The target is a HIT (histidine triad) domain-containing protein from Actinomycetes, possibly shown here as a single domain.

Target sequence: MKTCVFCAIVAGEAPALIVREWPDALAVRPRSGGVHPGHVFVLPRVHVEDASTDPDVTAAVMRRAAELMADHPAANIITSKGEAATQSVYHLHIHVVPREVGDGLPLPWTPQHAARAAAEKGEIQ

The site runs from a short helix (I9 to A11) through a loop (G12 to L17) into a strand carrying I18, V19 and E21, with R29, R31 and P37 nearby. A 63-residue minibinder meets it with two strands and two of its helices.

Starting binder: EYYYIFRHRRGRRQGRIYLRASSDRTLELFEELLYSDEFLEAFKKGDSESIRAMLEAVLERAR

Predicted starting complex, target first:
Amino acid sequence: MKTCVFCAIVAGEAPALIVREWPDALAVRPRSGGVHPGHVFVLPRVHVEDASTDPDVTAAVMRRAAELMADHPAANIITSKGEAATQSVYHLHIHVVPREVGDGLPLPWTPQHAARAAAEKGEIQ
Amino acid sequence: EYYYIFRHRRGRRQGRIYLRASSDRTLELFEELLYSDEFLEAFKKGDSESIRAMLEAVLERAR
């Protein structure tokens, strides 16, 4: 039996810092403080496990994430499915991660781009 | 500036506390408090007065 912490947050049964509320979704500050003061994630009030479970729910949540993304000159929107993608809470949530030059936050292609840049400078044999 | 809504139990109803974090330091203090044992105990009990007092103490510390 698993208790969903995001469902508990929706119900007011677990603490959270809520950034924005909509009839169908919440925007919440990550518990670990995130990677940027503006880092939040958007979750539907209904429980679905990930972005593939119900595309109509995902579309509604993505609309809300886009609204939040608009406040930043640069940002990533990221959602994950499964342990290999590091999903730890099986309730759909979509991160809005503000980005800044030199913030050091990697993306899947960051190592490849770094290796290419190093090769161009002759730092890698 | 960061603006947050904190929802908590008040008997059978939900209470709302509106929080403003004017600095990264204030936000860090809220996050540290939110997951402390003392706060979680008050939250589970629905002790609205203790919850509000603890949140307000963070604002005093941040001044």

All structures and binding effects here are computed, and would need experiments to confirm them. Each step changes the reference, the best binder so far. Residues belong to the binder unless marked as the target's.

## Step 1: Y3I+Q14Y

Problem: Y3, on the first strand, grazes target I18 and V19. Q14, on the second, hydrogen-bonds to the backbone of target A11. Is Y3I+Q14Y worth pursuing?

Solution: No, it is predicted to bind far worse. No reliable binding arrangement emerges, and either change could be responsible.

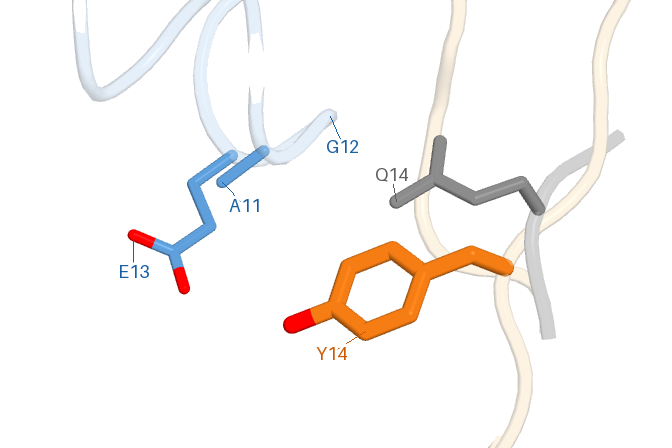
Q14Y near target A11, G12 and E13, with the old side chain gray, the new one orange and target residues blue. In every panel, a dashed line is a polar contact in that particular model; some don't hold up in repeat predictions, and the text doesn't count them.

## Step 2: R7A+Q14L

Problem: First-strand R7 hydrogen-bonds to the backbone of target I9 and V10, rests on target I18 and sits near the like-charged target R45. Q14 bonds to target A11. Is R7A+Q14L a gain, loss or wash?

Solution: A predicted wash. Neither new residue holds a contact, but Y3 takes over target L17 and V19 from Y4, which gains a backbone bond to target I18. That rearrangement may compensate.

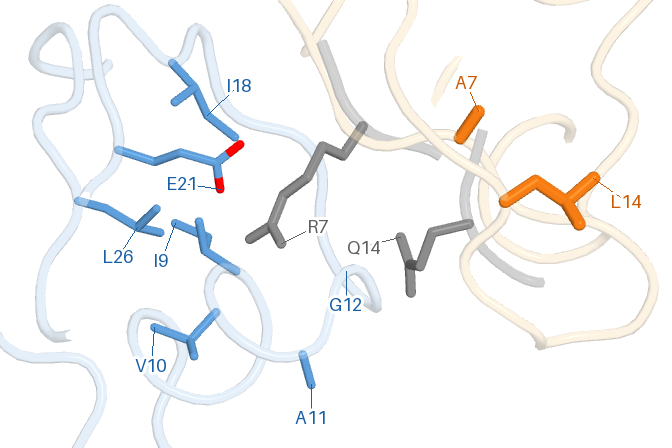
R7A+Q14L beside target I9 to G12, I18 and E21.

## Step 3: F6E

Problem: F6, on the first strand, lies against target P15. What's the likely effect of F6E?

Solution: Likely no real change in binding. E6 ends up near the like-charged target E21, but the binder shifts and Y3 and Y4 rearrange as before, perhaps absorbing the cost.

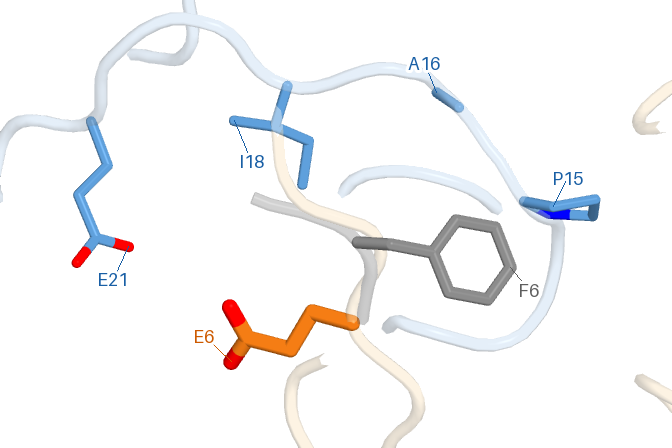
F6E with target P15, A16, I18 and E21.

## Step 4: F6Y+E31H

Problem: F6 touches target P15, and first-helix E31 leans on target R29, forming a salt bridge. Does F6Y+E31H retain, exceed or fall short of the reference's binding?

Solution: It is predicted to retain it. Y6 meets target G12 and I18 and hydrogen-bonds to target E21. H31 touches target L17 and bonds to target R29 and the target's R31 backbone. These contacts may replace the salt bridge.

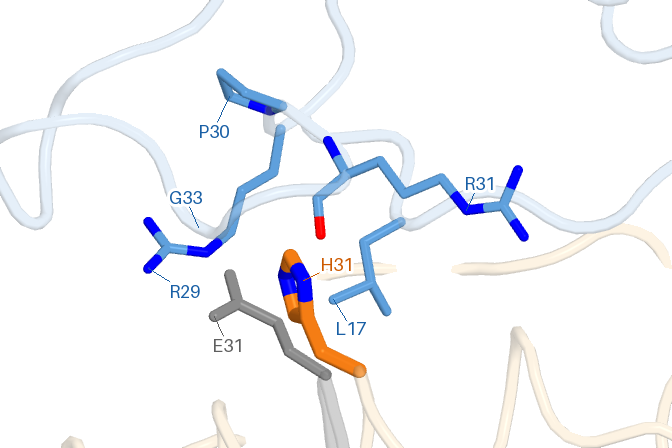
E31H with target L17, R29, P30 and R31.

## Step 5: I5V+R9L

Problem: On the first strand, I5 pairs backbones with target I18 and touches both it and target E21, while R9 brushes target G12. After I5V+R9L, how well does the design bind?

Solution: Probably far less well, with no convincing complex. Valine may cover the target strand too thinly, or losing the arginine may be the problem.

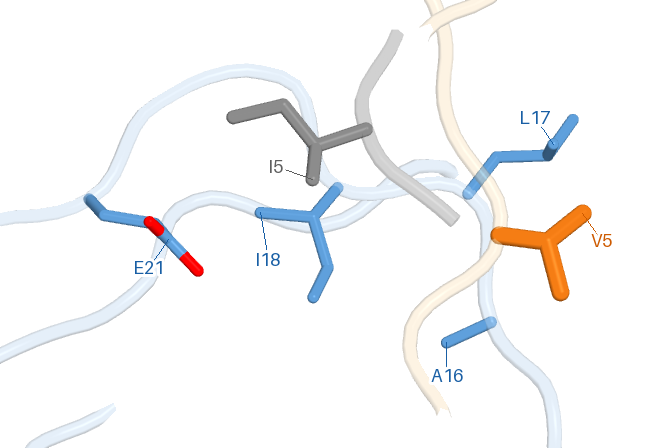
I5V laid onto the earlier design's pose, beside target A16 to I18 and E21.

## Step 6: Y3I+R7M

Problem: Y3 skims target I18 and V19, and R7 bonds to the backbone of target I9 and V10. If we make Y3I+R7M, do we lose affinity?

Solution: Yes, predicted affinity falls. I3 reaches target L17 and V19, but M7 only grazes target G12, and the backbone bond to target I18 passes from I5 to Y4. Step 2 tolerated losing R7, so suspicion falls on Y3I, though it is never tested alone.

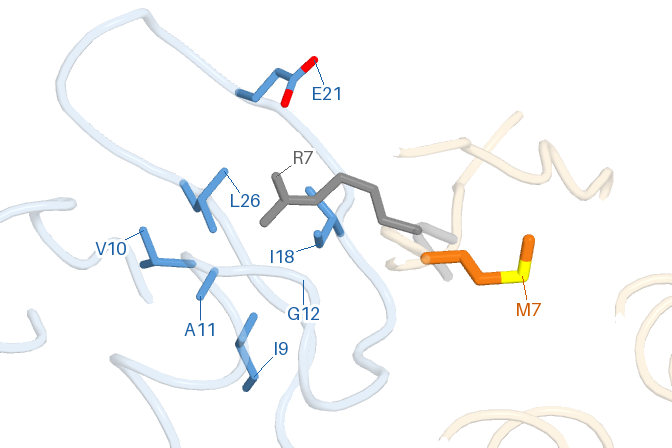
R7M near target I9 to G12, I18 and E21.

## Step 7: L27Y+L34Y

Problem: On the first helix, L27 touches target P37 and L34 covers target P15, A16 and L17. Is L27Y+L34Y worth pursuing?

Solution: No, predicted binding is much worse, and the binder finds no dependable placement. One or both tyrosines may be too bulky for spaces that suit leucine.

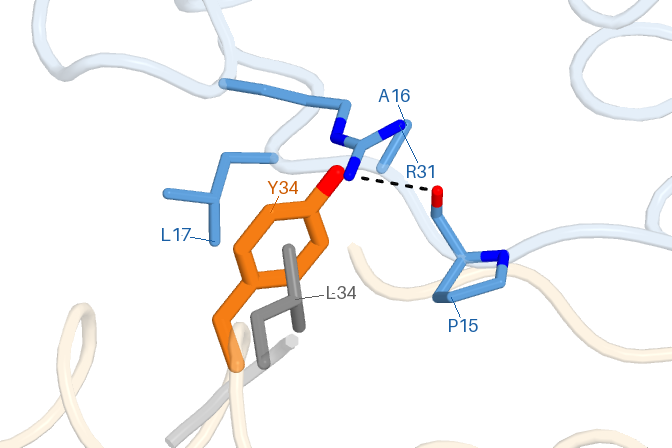
L34Y with target P15, A16, L17 and R31.

## Step 8: I5R+F43L

Problem: I5 lies along target I18 and E21, and second-helix F43 covers target G12 to P15. Quick check on I5R+F43L: gain, loss or wash?

Solution: A large predicted loss, with no trustworthy arrangement. Putting a charge beside greasy target I18 could hurt, as could removing the ring from the target's loop.

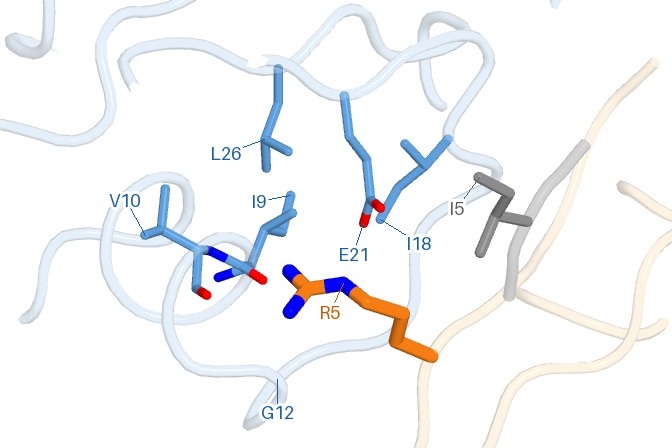
I5R laid onto the earlier design's pose, near target I9, V10, I18 and E21.

## Step 9: L55F

Problem: L55, on the third helix, has no lasting contact with the target. What's the likely effect of L55F?

Solution: Likely a large gain in binding, and this becomes the reference. F55 stays off the target too, and I5 loses touch with target E21, so contacts don't explain it. The larger ring may firm up the binder's own core.

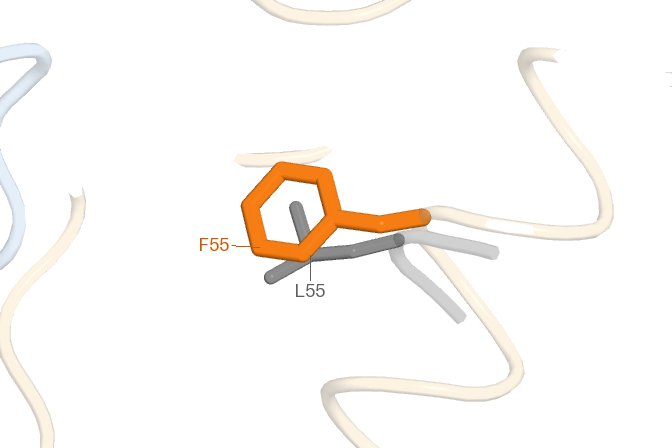
L55F, with no target residue close enough to draw.

## Step 10: Y4V

Problem: First-strand Y4 rests on target L17 and V19. Does Y4V retain, exceed or fall short of the reference's binding?

Solution: It falls far short in the prediction. V4 only skims target P15 to L17. The binder shifts, Y2 leaves target P37 for target L17 and V19, and Y3 replaces I5 in pairing with target I18. Valine seems too small to hold the strand in place.

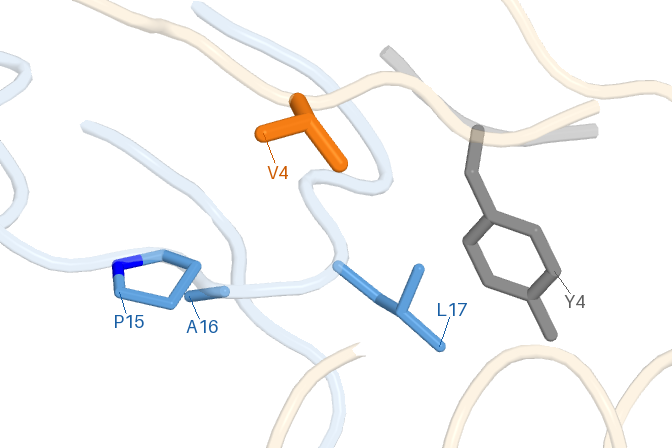
Y4V near target P15, A16 and L17, with the old binder laid onto the new pose.

## Step 11: Q14L+M54L

Problem: Q14 now only brushes target A11 and G12, and third-helix M54 holds no target contact. After Q14L+M54L, how well does the design bind?

Solution: Probably better, so both changes carry forward. Neither leucine adds a contact, but I5 regains target E21 and R9 hydrogen-bonds to the backbone of target A11. The benefit looks indirect, and could come from either change.

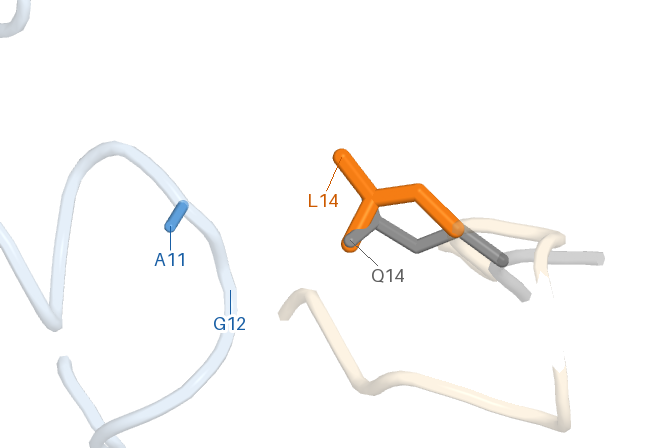
Q14L beside target A11 and G12.

## Step 12: H8Y+G15Q+I51L

Problem: First-strand H8 grazes target G12, while G15 (second strand) and I51 (third helix) have no steady contacts. If we make H8Y+G15Q+I51L, do we lose affinity?

Solution: No, predicted affinity rises, and all three join the reference. No contact is gained, and F6 loses one with target A16. Tyrosine and glutamine suit strands better than histidine and glycine, so a steadier fold is one possible reason.

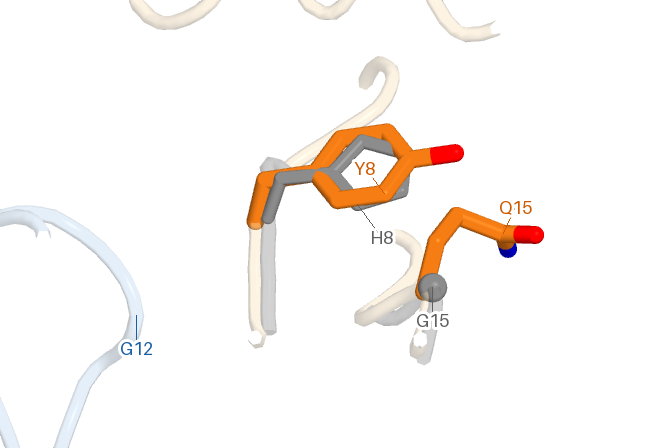
H8Y and G15Q near target G12.

## Step 13: E31D

Problem: E31 forms a salt bridge with target R29. Is E31D worth pursuing?

Solution: Not for binding, which is predicted to stay about level. The shorter acid keeps the bridge, which probably explains the tie. L27 also meets target R29, and F30 meets target L17.

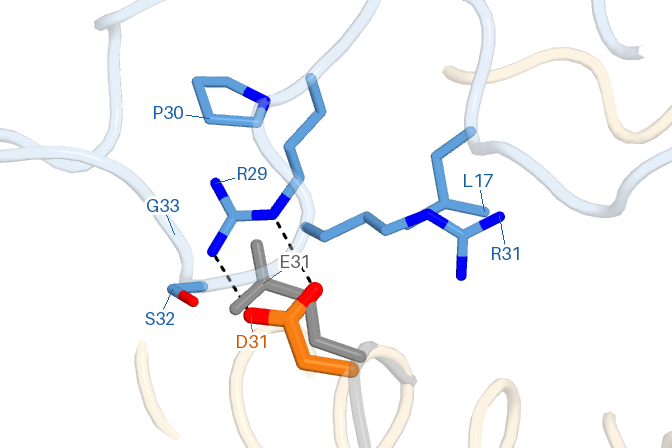
E31D with target L17 and R29 to G33.

## Step 14: F43Y

Problem: F43 sits against target E13, A14 and P15. Is F43Y a gain, loss or wash?

Solution: A computed wash. Y43 keeps those contacts and adds hydrogen bonds to the backbone of target G12 and A14. Those bonds may merely replace ones made with water.

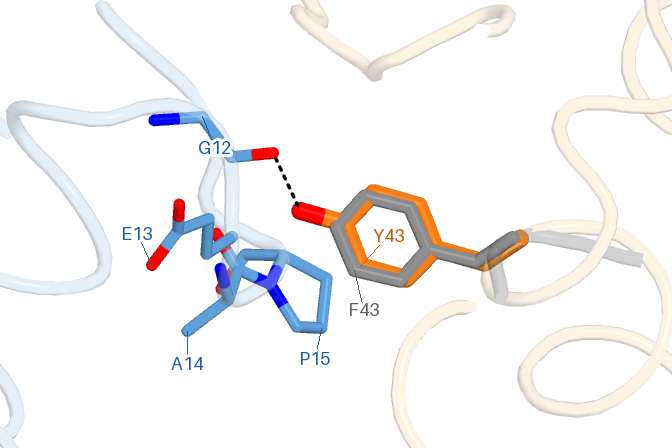
F43Y against target G12 to P15.

## Step 15: F6P+R9K+D24A

Problem: F6 touches target P15, R9 bonds to the backbone of target A11, and first-helix D24 meets target P37. What's the likely effect of F6P+R9K+D24A?

Solution: Likely a large loss in binding, with no credible complex. Proline lacks a backbone NH and tends to disrupt strands, making it a natural suspect, but the other changes may contribute.

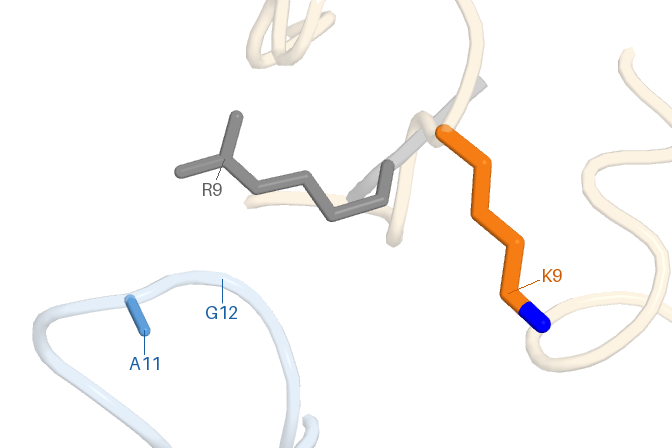
R9K laid onto the earlier design's pose, near target A11 and G12.

## Step 16: F6I+L40V+F43D

Problem: F6 and the second helix's L40 and F43 all touch target P15. Does F6I+L40V+F43D retain, exceed or fall short of the reference's binding?

Solution: It is predicted to fall far short, with no reliable placement. Together the changes probably strip nonpolar cover from target P15, and D43 could repel target E13.

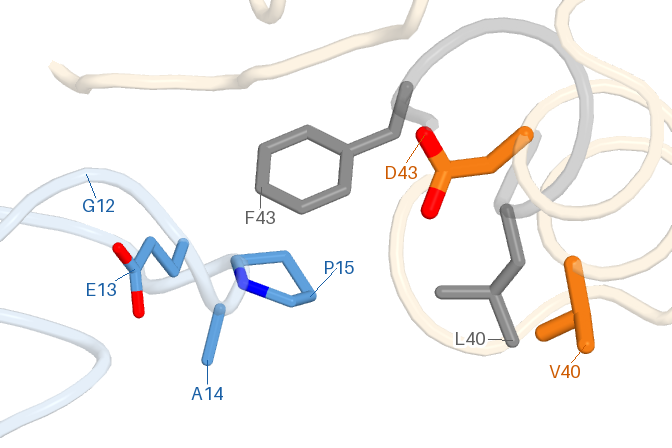
F43D and L40V beside target G12 to P15.

## Step 17: L27D+E31Y+F43V

Problem: L27 touches target P37, E31 pairs with target R29, and F43 covers target E13 to P15. After L27D+E31Y+F43V, how well does the design bind?

Solution: Probably much less well. D27 takes over the salt bridge, and Y31 touches target L17, P30 and R31 and bonds to the target's backbone. But V43 loses the loop, and both Y2 and position 27 leave target P37. The lost nonpolar packing likely outweighs the additions.

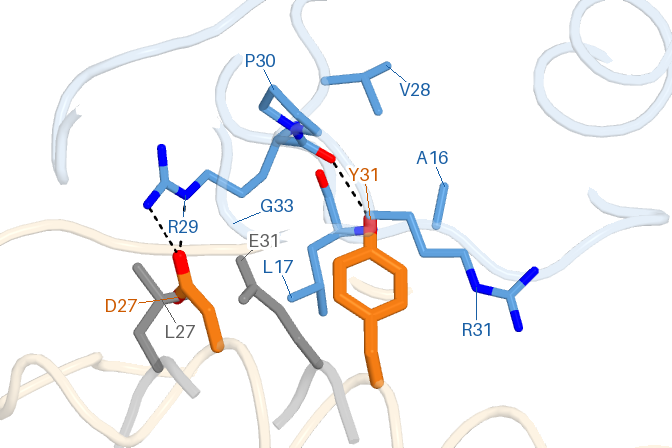
E31Y and L27D near target L17 and V28 to R31.

## Step 18: Y8F

Problem: Y8 lightly touches target G12. If we make Y8F, do we lose affinity?

Solution: No, predicted affinity holds. F8 makes the same glancing contact, so the hydroxyl seems dispensable. The reference keeps Y8.

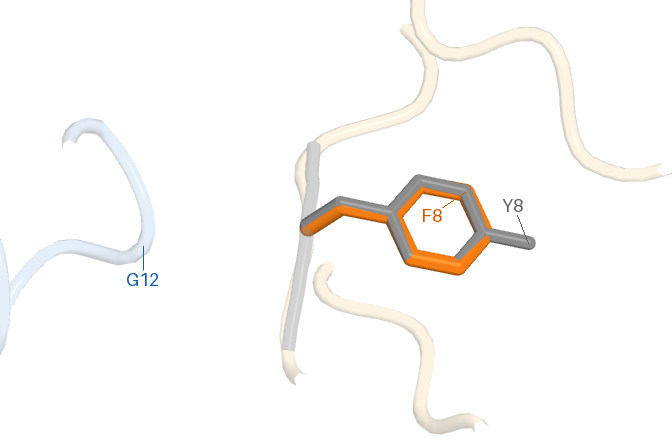
Y8F near target G12.

## Step 19: L34I

Problem: L34 covers target P15, A16 and L17. Is L34I worth pursuing?

Solution: Not for binding, which is computed to be essentially unchanged. I34 covers the same patch, while F6 picks up target A16 and Y35 reaches target P15. A nonpolar side chain of the same size apparently serves equally well.

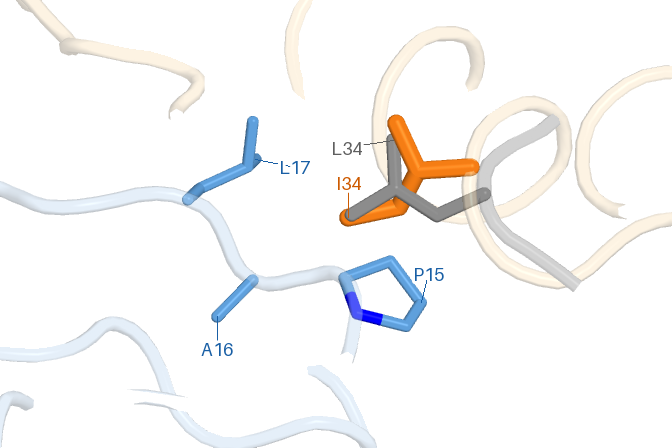
L34I against target P15, A16 and L17.

## What this target wants

The best design comes from step 12. It carries H8Y+Q14L+G15Q+I51L+M54L+L55F and is predicted to bind far better than the start, with a confidently modelled interface.

Final binder: EYYYIFRYRRGRRLQRIYLRASSDRTLELFEELLYSDEFLEAFKKGDSESLRALFEAVLERAR

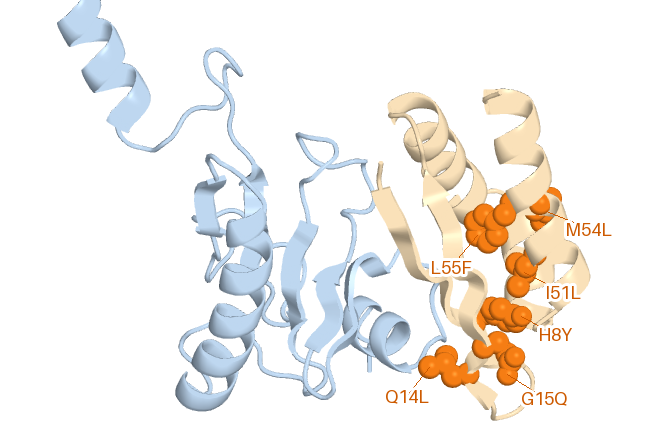
The final complex, with the target pale blue, the binder pale orange and side chains that differ from the start as orange spheres.

The predictions favor a strand that pairs with the target's I18 backbone through I5, with the large Y4 over target L17 and V19. They also favor nonpolar cover around target P15: leucine or isoleucine at 34, an aromatic ring at 43, and L40 alongside. Y2, D24 and L27 meet target P37.

The polar contacts seem more forgiving. R7 and R9 bond to the backbone of the target's short helix, and R7 and R16 form salt bridges with target E21, though R7A is tolerated alongside Q14L. Either acid at 31 pairs with target R29.

Avoid shrinking Y4. Be wary of replacing Y3 or I5, putting proline in the first strand, enlarging 27 and 34, or removing the ring at 43, although those warnings come from combined changes. Finally, look beyond the interface: every predicted gain comes from positions with little or no target contact, most clearly phenylalanine at 55.